Mutating a nanobody against a CSD domain-containing protein

The surface this nanobody comes to cover takes in the end of a helix, the loop after it, a little strand and a long loop near the C-terminus. It belongs to a CSD (cold-shock domain) containing protein from Alphaproteobacteria.

Target sequence: MPTGTIKYLDRGGAWGFISRDDKQPKVFVHVRAAERAGFTELRRGQRWRFTLVERPKGGFEADDLEMLFDEPPPPGR

Starting nanobody: QLQLVESGGGLVQAGGSMRLSCAASRNIANFYVGWHRQAPGKQRELVAKIFGDNTSYADSVKGRFTISRDNTKNTVYLQMNSLKVEDTAVYYCAAIDNRTPKSYWGQGTQVTVSS

A model of the two together, with the target as the first chain:
């Protein structure tokens, strides 16, 4: 499943784009996808694992969001 | 900054129960919190997570483990029932500040399930 970081968020927080870790084109995400995953909002810098679903008018958007934890740092960092 | 300290691990017989605690050094009510485990030679896996009232579980622990939180004590719990030898691992608490997606990790607590 692809992973990425929200790099753009619209002014009202209703939607944004995920910059993908696999360097594929960015993907649209709507705040309702975050709500379906149990979160109240999108924020810049959030890290997600997601699926791609086809939009009714073509293209893809992110769904089935799972927030990612970063790898723990080594001791003493 | 945030420090997390796990406790409650130890040795338990298969079929038994154990409760892990993750104490935070400050309020974590708006953090995304998860329990992870890592058995020897295996990749670390997320076993349970909580954000607000929303919880989810890995299939391998669903129905046996329950994650909960007490925001007045800045503590997240993992209740583990019907423990199996396969549940033997180091268990880590992790938290993400939803506003700044920085992850914080505890040092881990060993859980050993004997047959």
């Amino acid at each position: 499943m692809p992973t990425g970081t929200i790099k753009y968020l619209d002014r009202g927080g209703a939607w944004g784009f995920i910059s993908r870790d696999d360097k594929q084109p960015k993907v649209f995400v709507h705040v309702r996808a975050a709500e379906r995953a149990g979160f109240t909002e999108l924020r810049r810098g959030q890290r997600w694992r997601f699926t791609l679903v086809e939009r009714p008018k073509g293209g893809f958007e992110a769904d089935d969001l799972e927030m990612l934890f970063d790898e723990p740092p080594p001791p003493g960092r | 900054q945030l420090q997390l300290v796990e406790s409650g691990g130890g040795l338990v017989q298969a079929g038994g129960s154990m409760r892990l605690s993750c104490a935070a050094s400050r309020n974590i009510a708006n953090f995304y919190v998860g329990w992870h485990r890592q058995a020897p030679g295996k990749q670390r896996e997320l076993v349970a997570k909580i954000f607000g009232d929303n919880t989810s579980y890995a299939d391998s622990v669903k129905g046996r483990f329950t994650i909960s939180r007490d925001n007045t004590k800045n503590t997240v719990y993992l209740q583990m029932n019907s423990l199996k030898v396969e549940d033997t691992a180091v268990y880590y608490c992790a938290a993400i500040d939803n506003r700044t997606p920085k992850s914080y990790w505890g040092q881990g607590t060993q859980v050993t399930v004997s047959s």

All structures and effects described here come from computation, not from experiment. Each mutant is made from the best design so far, called the reference, and compared with it. Mutations are always in the binder, and residues are numbered sequentially along each chain, not by an antibody scheme.

What does Y32->F in CDR1 do to the starting design? The mutant ranks about the same. The starting nanobody cannot be placed on the target with confidence, and removing the tyrosine hydroxyl does not change that, so there are no contacts to compare. The start remains the reference.

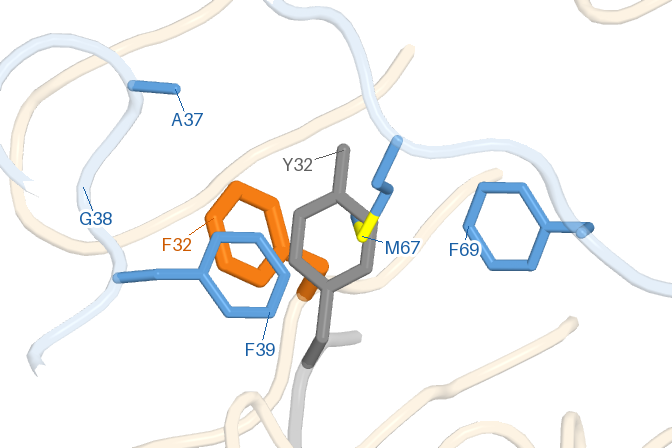
Y32->F is shown with the old side chain in gray, the new one in orange and target residues, including F39, M67 and F69, in blue. In every panel, a dashed line is a polar contact in that particular model; the discussion ignores those that don't recur across predictions.

What happens with N98->Y in CDR3? It ranks better and becomes the reference. Where the asparagine version has no reliable placement, Y98 lies against target F39, E41 and M67, hydrogen-bonds to target T40 and uses its backbone to bond to target Q46. A larger, more hydrophobic side chain probably gives the loop an anchor on the nonpolar pair F39 and M67.

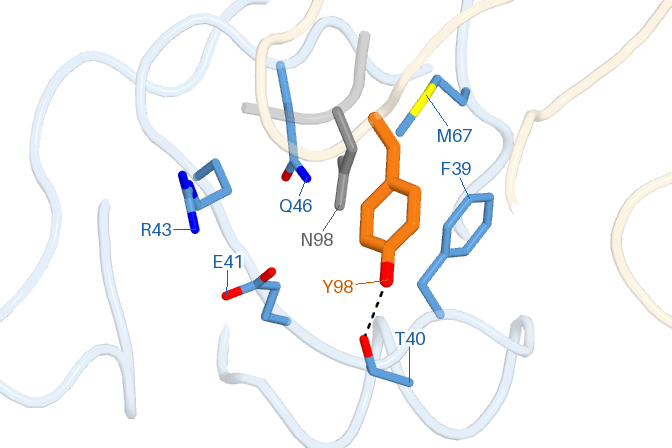
N98->Y is shown with target F39, T40, E41, Q46 and M67.

How does I96->W, also in CDR3, fare? Predicted binding is far weaker, and isoleucine stays. I96 rests on target M67 and F69, whereas the tryptophan mutant has no dependable position on the target. Both side chains are hydrophobic, so the likely trouble is the bulk of the indole ring.

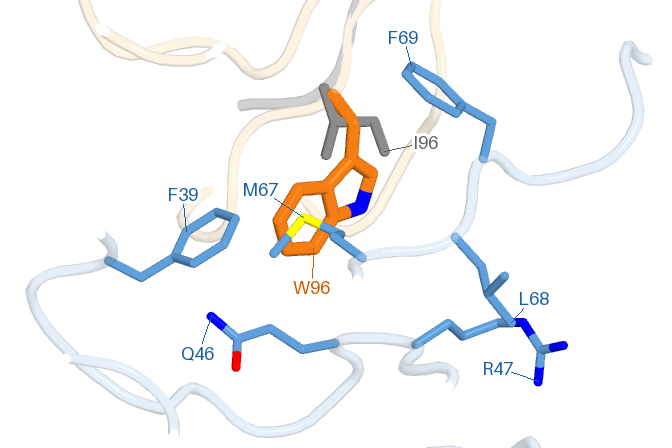
I96->W, laid onto the earlier design's pose, is shown with target F39, Q46, M67 and F69.

What comes of F51->I in CDR2? Predicted affinity is higher, and the mutation joins Y98 in the reference. Phenylalanine and isoleucine both touch target G38 and F39, so the contacts alone do not explain the gain. The smaller side chain may fit more easily where the target's helix gives way to a loop.

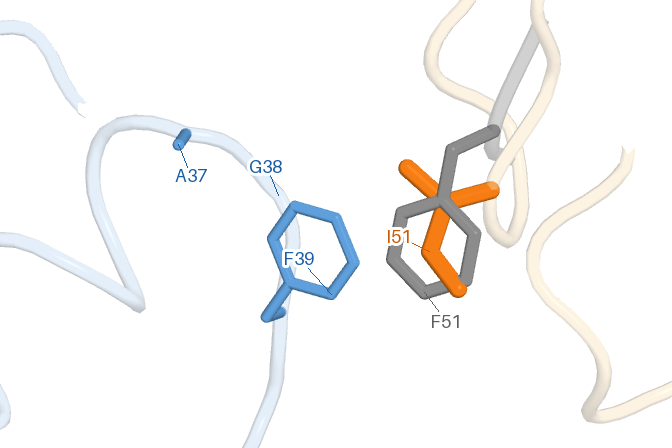
F51->I is shown beside target A37, G38 and F39.

What if position 96 turns polar, with I96->N? The ranking hardly moves, and the reference keeps I96. Asparagine still meets target F69 but gives up M67, and binder P101 loses its contacts with target G45 and Q46. That a polar residue of similar size is tolerated suggests that size matters more here than hydrophobicity.

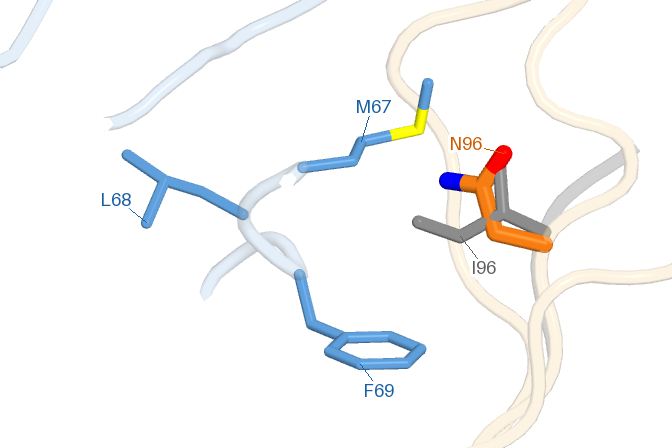
I96->N is shown with target M67, L68 and F69.

How do Y32->A in CDR1 and S103->N in CDR3 do together? The mutant ranks far worse and is dropped. In the reference, Y32 lies against target F39, M67 and F69 and hydrogen-bonds to the M67 backbone, while S103 bonds to both the side chain and the backbone of target D70. The mutant can no longer be placed reliably. Losing a ring that spans three hydrophobic residues is a plausible cause, but this pair does not separate the two mutations.

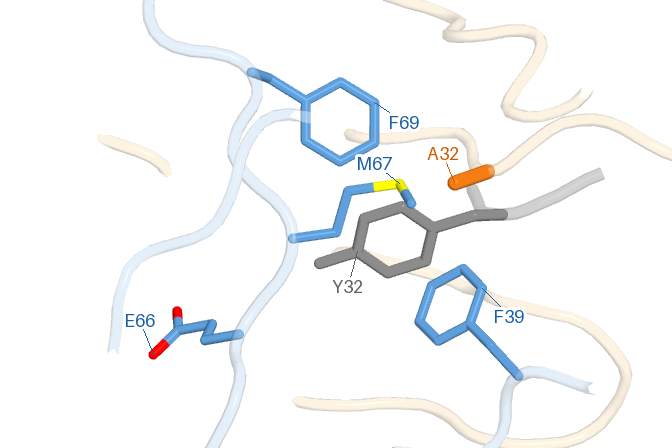
Y32->A is shown with target F39, E66, M67 and F69.

What about I51->Q in CDR2 combined with I96->Y in CDR3? Predicted affinity is much lower, so both isoleucines stay. I51 covers target G38 and F39, and I96 covers target M67 and F69, but with both replaced no clear binding arrangement emerges. Tyrosine may crowd position 96, as tryptophan seems to, though the polar glutamine could also contribute.

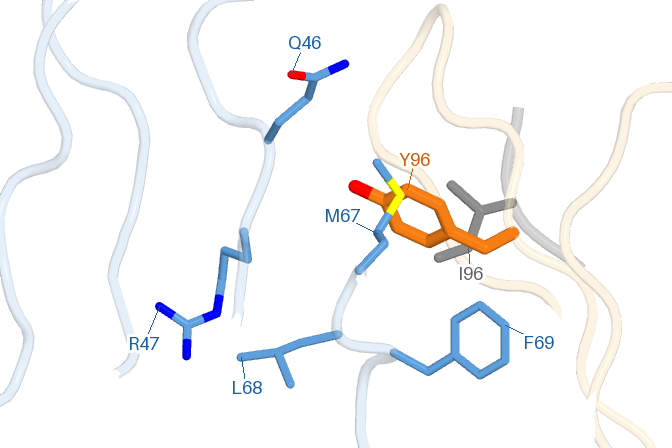
I96->Y is shown with target Q46, R47, M67, L68 and F69.

What does a negative charge in CDR2, from I51->E, do? It ranks worse, and the reference is unchanged. Glutamate keeps the contact with target F39 but not with G38, and binder W105 comes away from target F69. A carboxylate is costly to strip of water, which probably makes it a poor neighbor for the F39 ring.

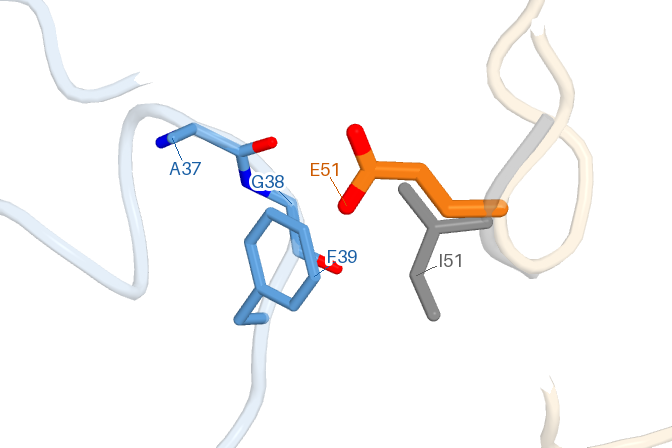
I51->E is shown beside target A37, G38 and F39.

How does I96->M in CDR3 compare? Predicted binding is about as strong as before, and the mutation is not carried forward. Methionine touches target M67 and F69 just as isoleucine does, in keeping with a site that accepts medium-sized side chains. Binder Y98 gains a hydrogen bond to the target T40 backbone and binder R99 reaches target E41, without a clear benefit.

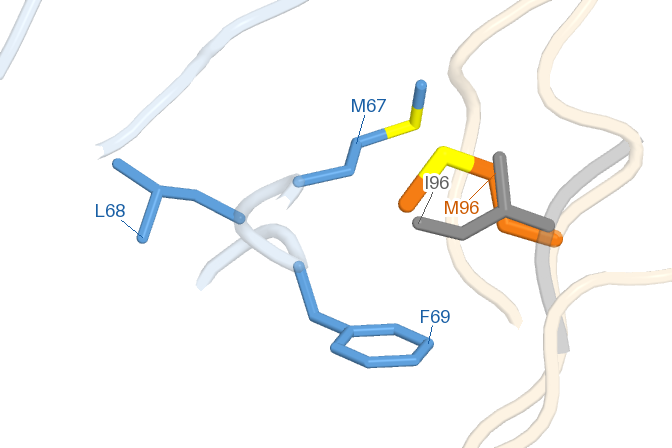
I96->M is shown with target M67, L68 and F69.

What follows from P101->S, further along CDR3? Predicted binding is weaker, so proline stays. P101 sits against the strand residues G45 and Q46 of the target, and serine trades that packing for a hydrogen bond to the Q46 backbone. Binder Y98 also loses touch with target E41, and binder W105 with target F69. The proline ring may supply both a snug surface and a stiff loop, which one hydrogen bond does not replace.

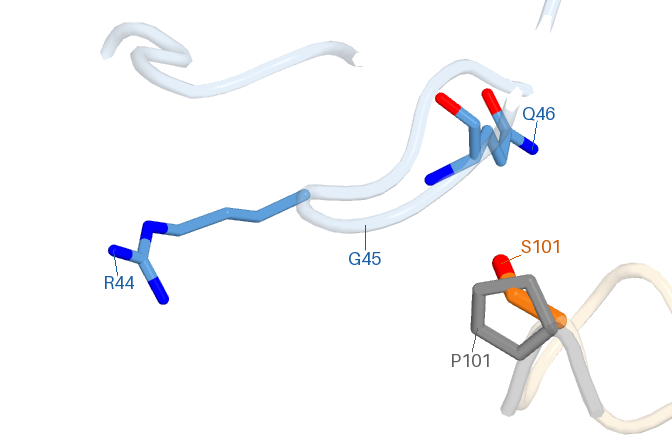
P101->S is shown with target R44, G45 and Q46.

What happens when N54->R in CDR2 is paired with S103->N in CDR3? This mutant ranks far better, and both mutations enter the reference. N54 only grazes target A37 and G38, while R54 lies against both and hydrogen-bonds to the backbone of target R36. N103 keeps the contact with target D70 and the bond to its backbone, but lacks serine's bond to its side chain.

Elsewhere, binder L46 meets target F69, binder R99 takes over from Y98 against target E41, and Y98 bonds to the target T40 backbone. Binder I51 leaves target G38, and binder W105 loses its bond to the target D70 backbone. Arginine is an appealing explanation, since a long, positive side chain suits the exposed carbonyls at a helix end, but neither mutation is tested alone and the gain belongs to the pair.

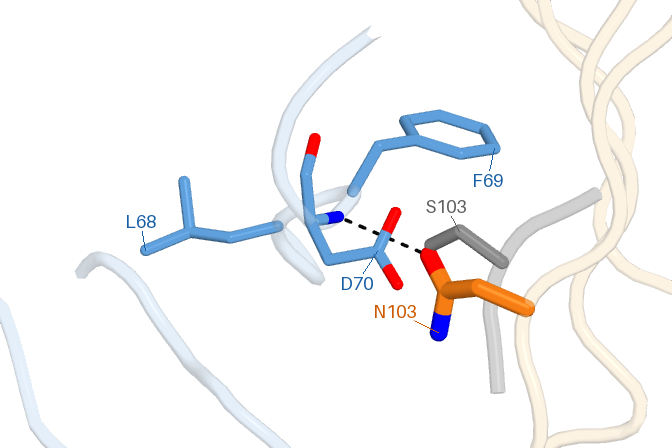
S103->N is shown with target L68, F69 and D70.

How do I51->L in CDR2 and P101->G in CDR3 fare as a pair? Predicted affinity is far lower, and neither is kept. Leucine holds on to target F39 and adds G38, but glycine makes no lasting contact where proline meets target G45 and Q46. Binder Y32 loses its bond to the target M67 backbone, and binder L46 and R99 part from target F69 and E41, respectively. The local losses point toward glycine, although this mutant alone cannot establish that.

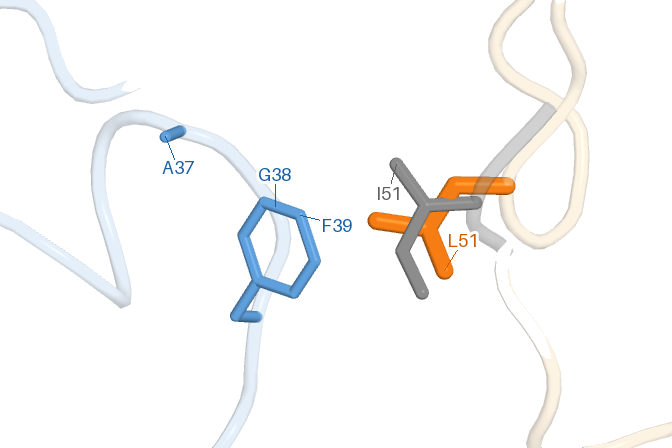
I51->L is shown beside target A37, G38 and F39.

What about two mutations within CDR3, R99->Y and P101->S? Together they rank far worse, and the reference stands. R99 lies along target E41 and R43 and bonds to R43 through its own backbone, whereas tyrosine keeps only the packing against R43. S101 merely brushes target R44, G45 and Q46. Binder R54 slips off target A37, and the hydrogen bonds from binder Y98 to target Q46 and from binder W105 to target D70 disappear. Serine is already unfavorable alone in an earlier reference, so the tyrosine's share is uncertain.

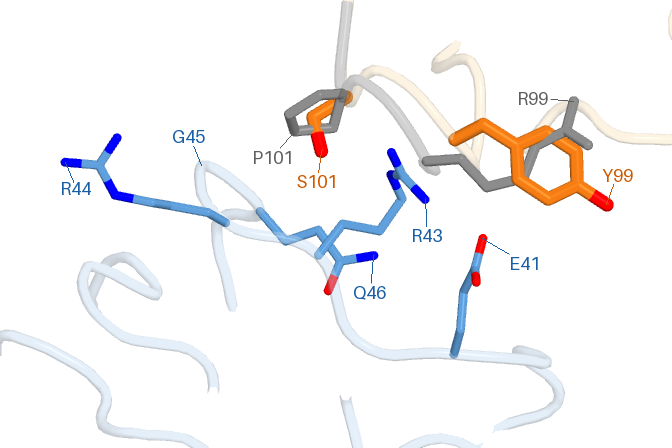
R99->Y and P101->S are shown with target E41, R43, R44, G45 and Q46.

What does P101->G do by itself? Predicted binding is much weaker, and proline is retained. The packing against target G45 and Q46 vanishes, as do the contacts of binder L46 with target F69, binder R54 with target G38 and binder Y98 with the target T40 backbone. New contacts from binder I51 to target G38 and binder N103 to target F69 do not compensate. Glycine probably loosens the loop, and it causes a large drop without any change at position 51.

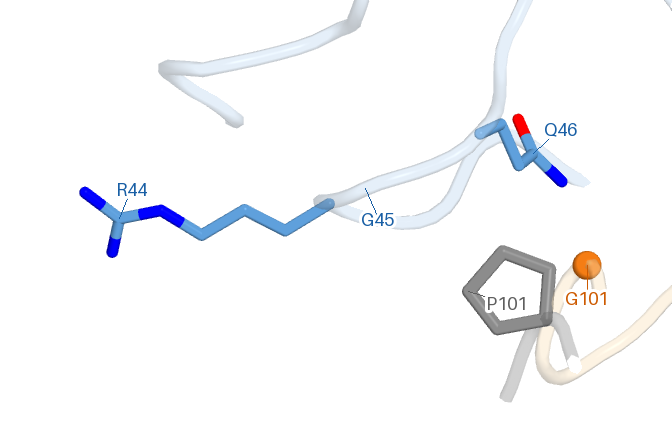
P101->G is shown with target R44, G45 and Q46.

What if the side chain at 96 shrinks, with I96->A? The mutant ranks far worse and is set aside. Isoleucine bridges target M67 and F69, while alanine leaves the nanobody without a trustworthy placement. A methyl group seems too small for a space that isoleucine, methionine and asparagine can each occupy.

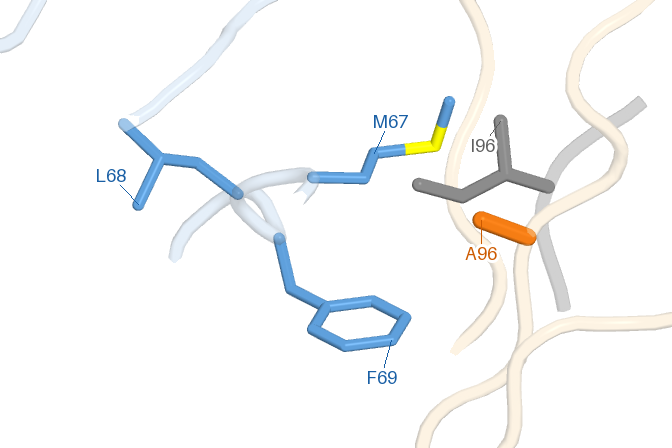
I96->A is shown with target M67, L68 and F69.

How does Y98->L in CDR3 turn out? Predicted affinity is essentially unchanged, and the reference keeps tyrosine. Leucine preserves the packing against target F39 and M67 and the bond from its own backbone to target Q46. The hydrogen bonds to target T40 go, along with that from binder W105 to target D70. This suggests that hydrophobic coverage matters more at position 98 than the tyrosine hydroxyl.

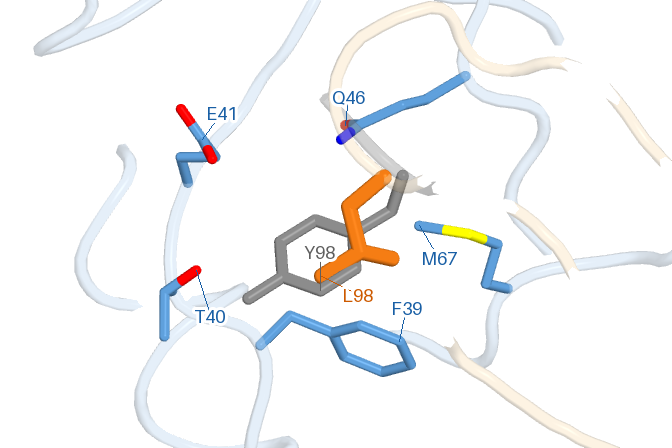
Y98->L is shown with target F39, T40, E41, Q46 and M67.

The best design overall carries F51->I, N54->R, N98->Y and S103->N. It ranks far better than the start, and its interface is predicted with moderate confidence.

Final nanobody: QLQLVESGGGLVQAGGSMRLSCAASRNIANFYVGWHRQAPGKQRELVAKIIGDRTSYADSVKGRFTISRDNTKNTVYLQMNSLKVEDTAVYYCAAIDYRTPKNYWGQGTQVTVSS

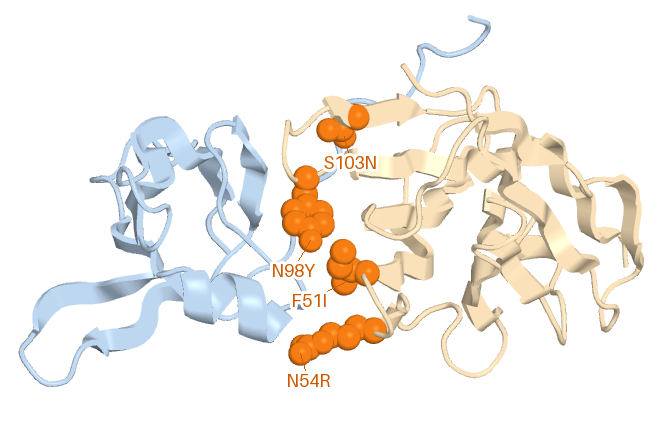
The final complex is shown with the target in pale blue, the binder in pale orange and the side chains that differ from the start as orange spheres.

What does this target want from a binder? The predictions favor covering its hydrophobic F39, M67 and F69. Binder Y32 touches all three, and binder H36, L46, A94 and W105 gather around F69. Position 98 does well with a sizable hydrophobic side chain, tyrosine or leucine. Position 96 calls for medium size, and at position 51 isoleucine ranks above phenylalanine and glutamate.

Around that core, the predictions favor proline at 101 against target G45 and Q46, and R54 together with N103, meeting the target's helix end and D70. Binder R99 against target E41 and R43, and a salt bridge from binder K49 to target E66, are part of the modelled interface, though neither is tested alone. The changes to avoid are tryptophan or alanine at 96, glutamate at 51, and serine or glycine at 101. Alanine at 32, glutamine at 51 and tyrosine at 96 or 99 are suspect, but appear only in double mutants.